Shaping a minibinder against a thioredoxin

The target, thiol reductase thioredoxin from Oceanospirillaceae: MDNTDIRLSSNGHSYPQPLAVAWFSARWCAPCKQLAPIIDRIKSAYQDRLHIEKIDVDDQPELAAEFGVRAVPTLVLISRKKVLSFTVGATPYSELSQWIDRYLDESGN

The starting design, a 92-residue minibinder: SNNMQLVVPMPGVIVPKEKAEKTRKKLEKKLKKLAGEDFEVKAKTKEKGDKYEAYALLPSREVIPSDEELDIYYEKAMKIKKKFKKWVEKNQ

The predicted pose of the binder on its target:
């Protein structure tokens, strides 16, 4: 396996999906709490088409810095080896769903 | 509006386990003096091998509504980080 794949945790666990969302969050972050149920809806709607990895910036500040994350919540959309897009702040479900759909047909390219 | 809160990590210090809480409190106290009213201070410890790291983050106290305001808060936080880093280096 090529070790240039983007890592989403300190453990370096791989995921089979070609498309992933890195979800930068913090326990002290009020807008992050508002996003959580929306992410649950995304998980249910996309199931095995999308990997979602929650990254706690208190626990992994180095990973947040590596992705250039200055604020929470931040969602980073990733195709295996490259960052495709990101959104910052609490995002409504319909907007988030449209954002992800834009890249589903392009994953693995 | 974006509705976000700032994330700026501050430099940490590696110490033995028995000094970790005292060091965390020292970092917290200094950073609170530098941070003013715009920022909350989060000081933490985590295990790092057979030692501990005492470290901090400097989140914004308020929810930030736009990228333009985030840039302003970020510039303030980076000035605080520079002063804090110099203090940590002096006290090593």
């Amino acid at each position: 396996m090529d070790n240039t794949d983007i890592r989403l945790s300190s453990n370096g666990h791989s995921y089979p999906q070609p498309l992933a969302v890195a979800w930068f969050s913090a326990r002290w972050c009020a807008p992050c709490k508002q996003l959580a149920p929306i992410i649950d809806r995304i998980k249910s709607a996309y199931q095995d088409r999308l990997h979602i990895e929650k990254i706690d910036v208190d626990d992994q500040p180095e990973l947040a810095a590596e992705f250039g994350v200055r604020a929470v919540p931040t969602l980073v959309l990733i195709s295996r080896k490259k960052v495709l897009s990101f959104t910052v702040g609490a995002t409504p479900y319909s907007e988030l769903s449209q954002w992800i759909d834009r890249y589903l047909d392009e994953s693995g390219n | 509006s974006n509705n976000m809160q700032l994330v700026v990590p501050m430099p940490g210090v590696i110490v033995p386990k028995e000094k970790a809480e005292k060091t965390r409190k020292k970092l917290e106290k200094k950073l609170k003096k530098l941070a003013g009213e715009d920022f909350e201070v989060k000081a933490k410890t985590k295990e790092k091998g057979d030692k501990y790291e005492a470290y901090a983050l400097l989140p914004s106290r308020e929810v930030i509504p736009s990228d333009e305001e985030l840039d302003i808060y970020y510039e303030k936080a980076m000035k605080i980080k520079k002063k804090f880093k110099k203090w940590v280096e002096k006290n090593q």

The site on the target combines an exposed tryptophan, W28, and its neighbors C29 to P31 with an acid-rich stretch from V57 to E62, a loop from V69 to P73 carrying the positive R70, and a segment from V88 to P92. All structures and changes in binding described here are computed, and none has been checked by experiment. Every replacement is made in the binder, and each trial starts from, and is compared with, the best design so far.

1. How does binding shift with Q5→D + L6→K + K46→R? It is predicted to fall sharply, and the variant has no reliable bound structure. Binder Q5 normally rests on target W28 and P31 and hydrogen-bonds to the backbone of A30 and V72, while binder L6 and K46 only graze the target. New charges beside that largely nonpolar patch may be costly, but the replacements cannot be judged separately.

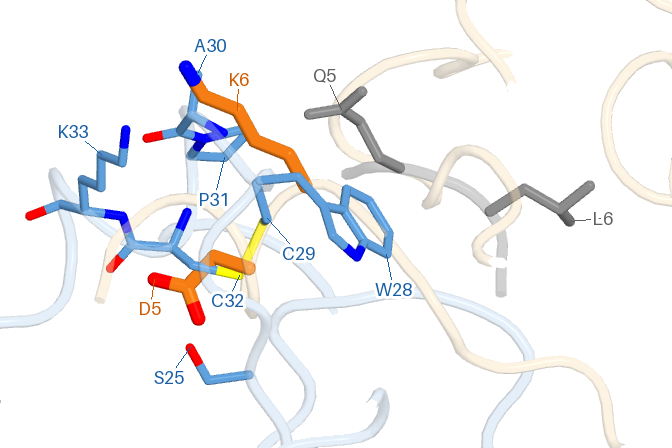
Q5→D and L6→K, laid onto the earlier design's pose near target W28, A30 and P31, with old side chains gray, new ones orange and target residues blue. In every panel, a dashed line is a polar contact in that particular model; the description keeps to bonds found in a majority of the models.

2. Is the binder weaker after K44→L? No, it is predicted to bind far better, and this becomes the best design so far. The strand lysine forms a salt bridge with target D58 but also sits near the positive target R27. Leucine still packs against D58, and relief from repulsion plausibly outweighs the lost bridge. Binder N2 also gains contact with target G89 and A90 and a hydrogen bond to T91.

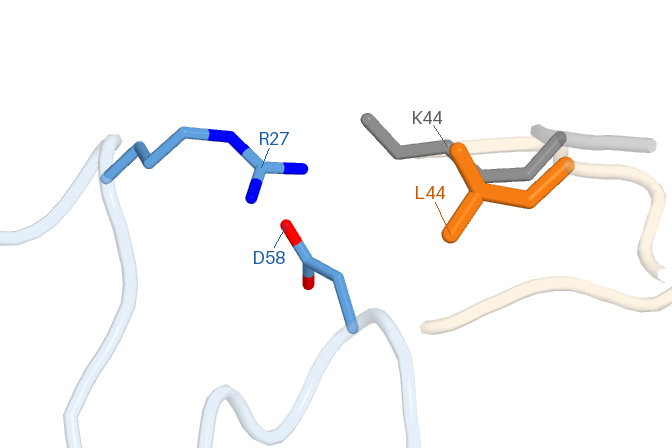
K44→L beside target R27 and D58.

3. Does L58→I hurt binding? Yes, severely in the prediction, which no longer places the binder with any certainty. Binder L58 has no lasting contact with the target, so contacts do not explain this. Moving the side chain's branch closer to the backbone may disturb the strand that carries binder Y55, L57 and P59.

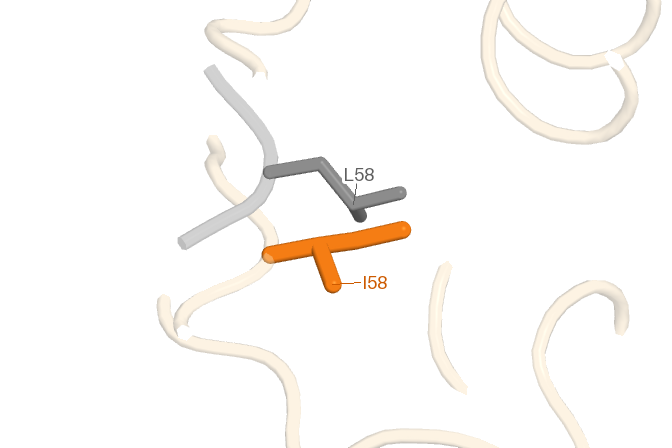
L58→I, with no target residue close enough to be drawn.

4. What happens to binding with L57→W? It likely goes down. The strand leucine packs against target D58. Tryptophan adds target V57 and P61 and a hydrogen bond to D58, but binder Q5 loses target W28, binder K42 loses D58, and binder K46 loses a salt bridge to target E62. The large ring seems to gain its contacts at its neighbors' expense.

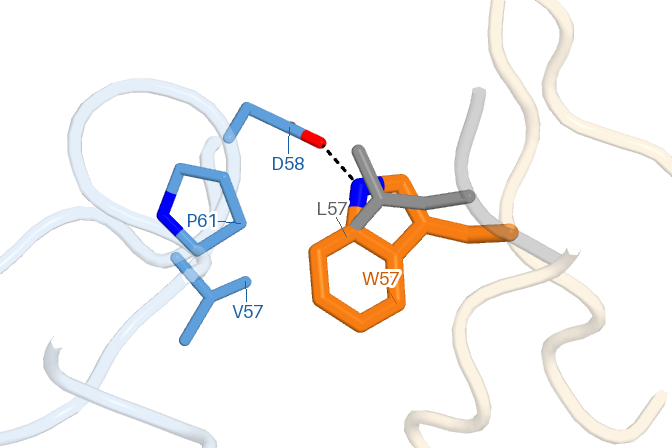
L57→W among target V57, D58 and P61.

5. Which way does K48→R + L57→I + L70→I move binding? Steeply downward, in the model. Binder residue 48 loses its faint touch on target E62, residue 57 trades target D58 for W28, and helix residue 70 leaves target A71 and only brushes R70. Binder K42 also loses D58. Weaker packing around D58 may contribute, though no replacement is isolated.

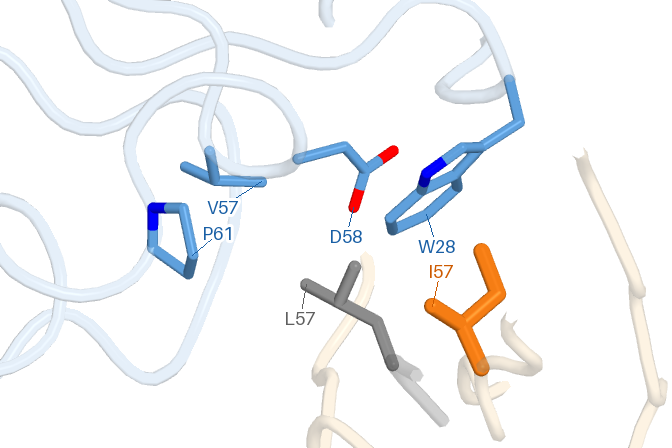
L57→I near target W28, V57, D58 and P61.

6. Does L6→I + L44→R + L57→E make a poorer binder? Yes, predicted binding is far worse, with no dependable placement on the target. Binder L6 is only marginally in contact, whereas L44 and L57 both lie against target D58. Arginine could bring back repulsion from target R27, and glutamate would put an acid beside D58, but either explanation is conjecture.

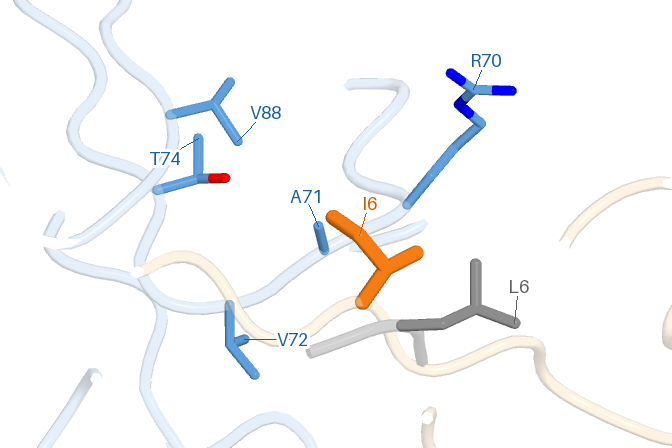
L6→I, laid onto the earlier design's pose near target R70, A71, V72 and V88.

7. Is E53→K + P59→V + L70→A harmful? No, it is predicted to help, and all three replacements are carried forward. On the binder's strand, residue 53 turns a like-charge encounter with target E62 into a salt bridge. Valine at 59 packs on target W28 as proline does, while alanine at 70 gives up target A71 and just grazes R70. The charge reversal is an appealing explanation, but it is not tested alone.

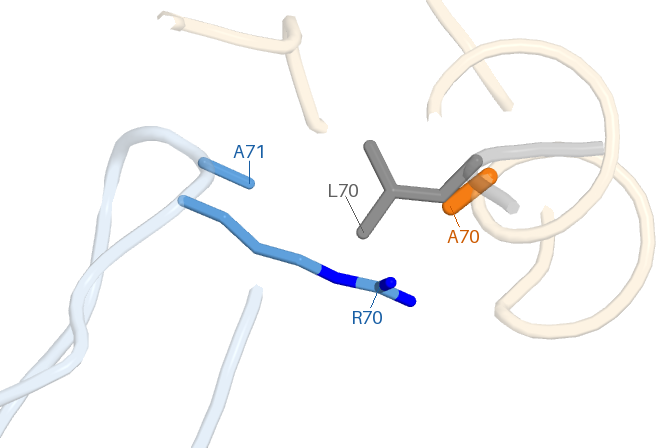
L70→A near target R70 and A71.

8. What does Q5→L do to binding? It likely lowers it. In this binder loop, leucine keeps target W28 and the backbone bond to V72 and adds C29, but loses P31 and the hydrogen bond to A30. Binder V7 also trades target V57 and A71 for V72. Extra hydrophobicity brings no predicted benefit, though the contacts do not reveal which loss matters.

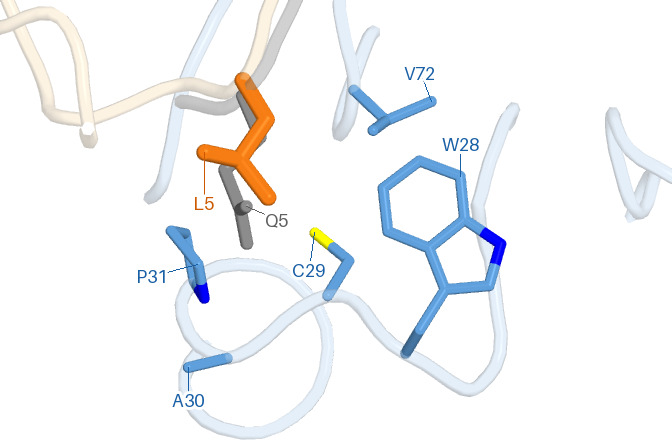
Q5→L among target W28, C29, A30, P31 and V72.

9. How does binding respond to V7→Y + K33→E + V59→I? The prediction shifts downward. Tyrosine on the binder's first strand adds a hydrogen bond to the backbone of target V57 but loses A71. Binder residue 33 stays out of contact, and 59 remains on target W28. Nearby contacts reshuffle: binder K48 replaces K53 at target E62, and binder L57 leaves target D58. Added bulk may be responsible, but the effects are entangled.

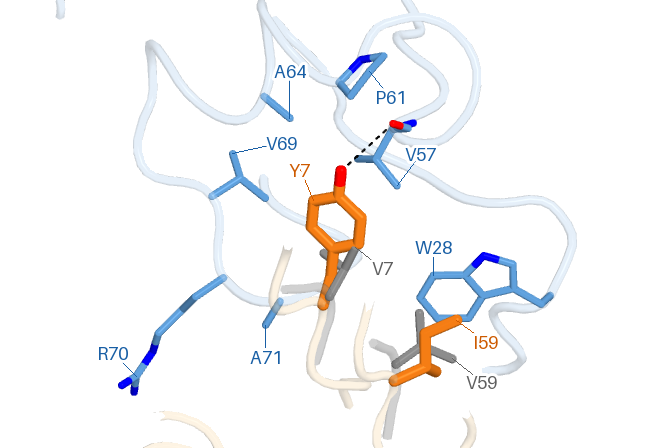
V7→Y and V59→I near target W28, V57, R70 and A71.

10. Is binding poorer after K46→E? Yes, it is predicted to be much poorer. This strand lysine hydrogen-bonds to the backbone of target D59 and forms a salt bridge with E62. Glutamate loses both and probably repels E62, while binder Y55 loses its bond to the backbone of target D58. A new bridge from binder K48 to E62 does not appear to compensate.

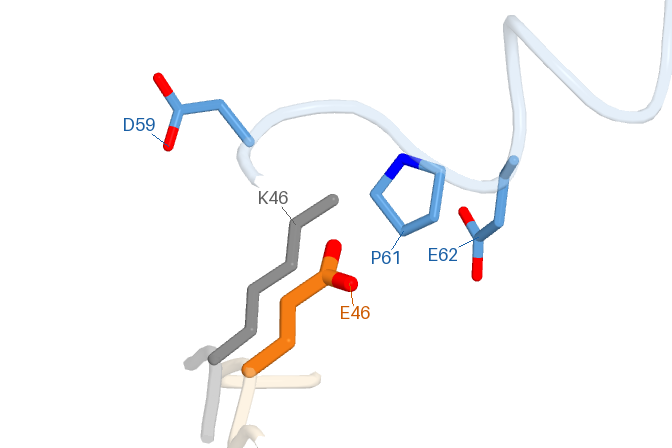
K46→E beside target D59, P61 and E62.

11. Does M4→I hurt? No, predicted binding is essentially unchanged, so methionine stays. Both side chains reach from the binder's loop to target A71 and V88, suggesting that this nonpolar spot accepts more than one shape.

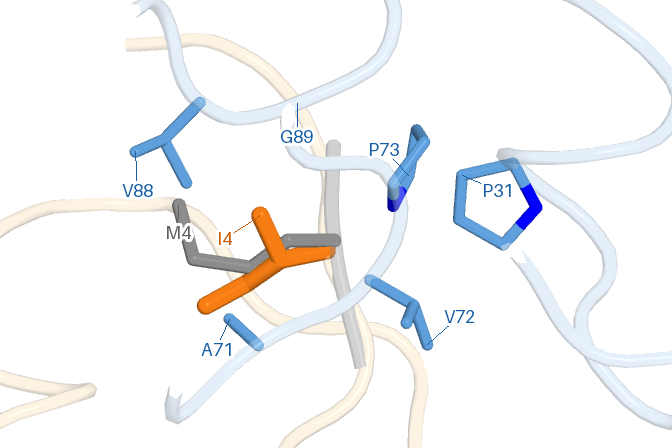
M4→I near target A71 and V88.

12. What becomes of binding with K46→I? It likely drops. Isoleucine packs against target P61 but cannot reproduce lysine's bonds to D59 and E62, and binder K48 again takes up a bridge to E62. The pattern suggests that a positive charge suits position 46 best, a neutral side chain less well and a negative one least.

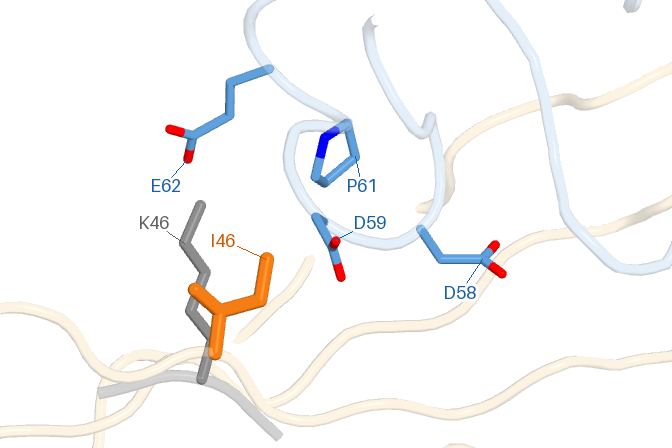
K46→I beside target D58, D59, P61 and E62.

13. Where does Q5→W take binding? Far downward, by prediction. Tryptophan covers target W28, C29 and P31 and keeps the backbone bond to V72, but lacks glutamine's bond to A30. Binder N2 loses its hydrogen bond to target T91, and binder V7 swaps target A71 for V72. The double ring may fit awkwardly, although these contacts alone do not explain so large a drop.

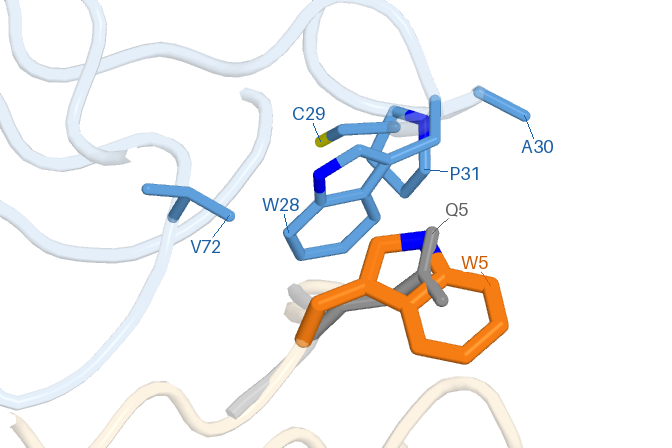
Q5→W among target W28, C29, A30, P31 and V72.

14. Does N2→V leave a weaker binder? Yes, it is expected to bind worse. Near the binder's N-terminus, asparagine lies against target G89 and A90 and hydrogen-bonds to T91. Valine only skims target V88 and G89, so this edge of the site seems to prefer a polar side chain that can reach the threonine.

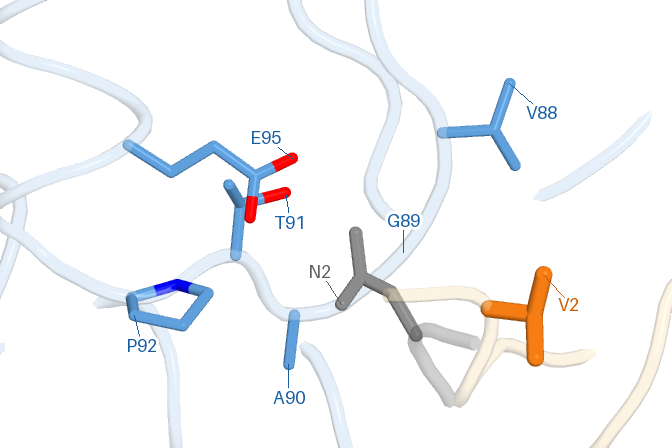
N2→V near target V88, G89, A90 and T91.

15. Does L57→V damage binding? Yes, heavily, according to the prediction. The shorter side chain loses target D58 and finds no other lasting partner. Since tryptophan also fares worse here, leucine probably offers the length and shape to reach the target without crowding its neighbors.

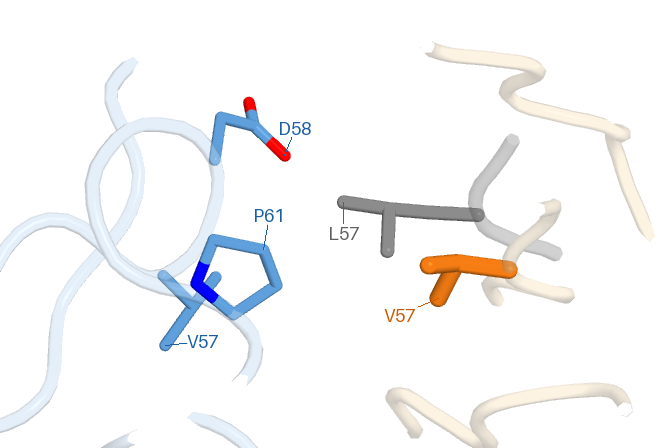
L57→V near target V57, D58 and P61.

16. What is the effect of Q5→Y? Binding likely stays put, and glutamine is kept. Tyrosine packs against target W28, C29 and P31 and retains the backbone bond to V72. The bond to A30 disappears, as does the one from binder N2 to target T91, so neither seems indispensable. These contacts closely resemble tryptophan's and do not explain why tyrosine is tolerated.

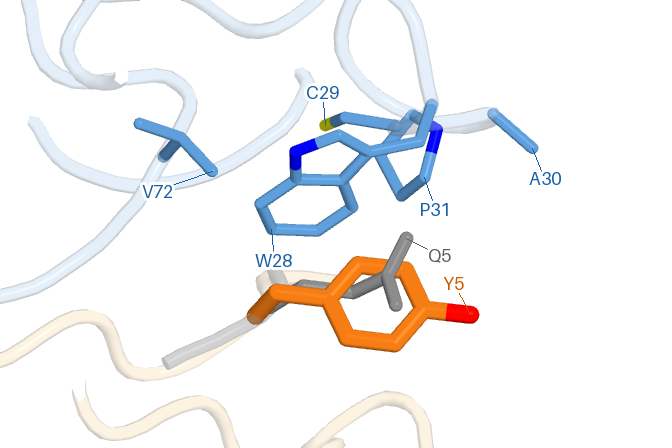
Q5→Y among target W28, C29, A30, P31 and V72.

17. How does Y74→L shift binding? Downward, in the prediction. Both side chains pack from the binder's second helix against target R70, but with leucine the salt bridges from binder D71 to R70 and from binder K46 to target E62 are lost. The aromatic ring may help hold the arginine where D71 can pair with it.

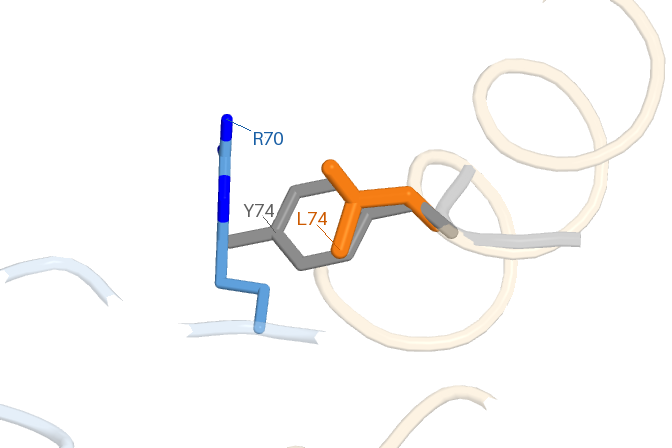
Y74→L beside target R70.

18. Is the binder worse off with Y55→W + L57→F + A70→K? Yes, by a wide predicted margin. Binder residue 55 keeps target P61 and adds E62 but loses its hydrogen bond to the backbone of D58. Phenylalanine at 57 makes only glancing contact, and lysine at 70 brings a like charge close to target R70. Binder K46 and D71 both lose their salt bridges. Any of the replacements could contribute.

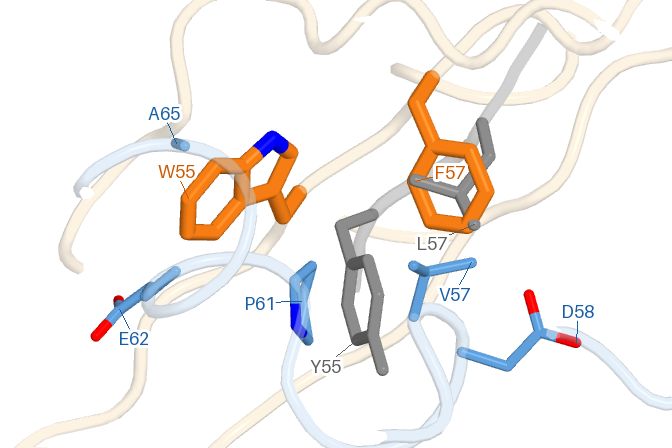
Y55→W and L57→F near target V57, D58, P61 and E62.

19. Does K33→E hurt binding? No, it is predicted to help, and it is kept. This position in the binder's first helix has no lasting target contact with either side chain, so the contacts offer no explanation; an effect on the fold or overall charge is possible. The result suggests that the decline in trial 9 comes from V7→Y, V59→I or their combination.

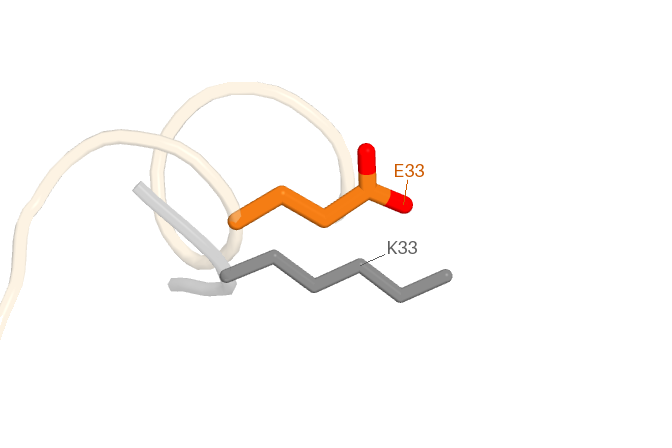
K33→E, with no target residue close enough to be drawn.

The best design overall carries K33→E + K44→L + E53→K + P59→V + L70→A. It is predicted to bind far better than the starting design, and its interface is modelled with confidence.

Its sequence: SNNMQLVVPMPGVIVPKEKAEKTRKKLEKKLKELAGEDFEVKALTKEKGDKYKAYALLVSREVIPSDEEADIYYEKAMKIKKKFKKWVEKNQ

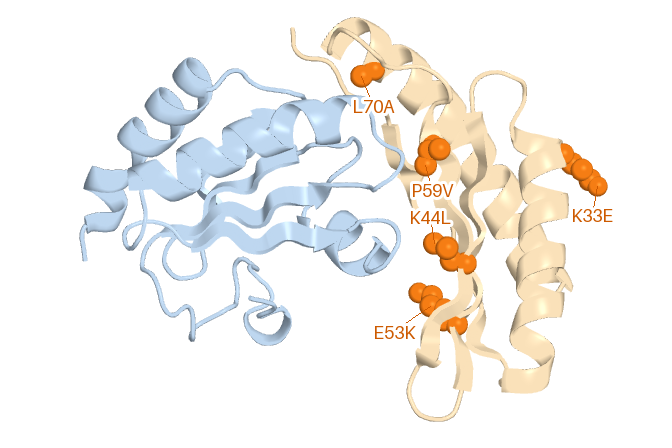
The whole final complex, with the target pale blue, the binder pale orange and side chains that differ from the start as orange spheres.

What does this target want from a binder? The predictions favor an N-terminal segment whose backbone hydrogen-bonds to the target, with binder N3, Q5 and V7 meeting target A90, V72 and R70 respectively. Along it they favor asparagine at 2, methionine or isoleucine at 4, and glutamine or tyrosine at 5 rather than leucine or tryptophan. Binder V7, K42 and V59 add packing around target W28.

Along the target's acidic stretch, the predictions favor binder leucines at 44 and 57 against D58 and lysine at 46 facing E62. The best design also pairs its K53 with E62 and bonds its Y55 to the backbone of D58. At target R70, an aromatic tyrosine at binder position 74 is preferred, alongside the acidic D71.

The predictions argue against like charges near target R27 or E62, against shrinking or enlarging binder L57, and against assuming that more contacts mean a better design. Positions without target contact matter too: the binder is predicted to do better with glutamate than lysine at 33, and far better with leucine than isoleucine at 58.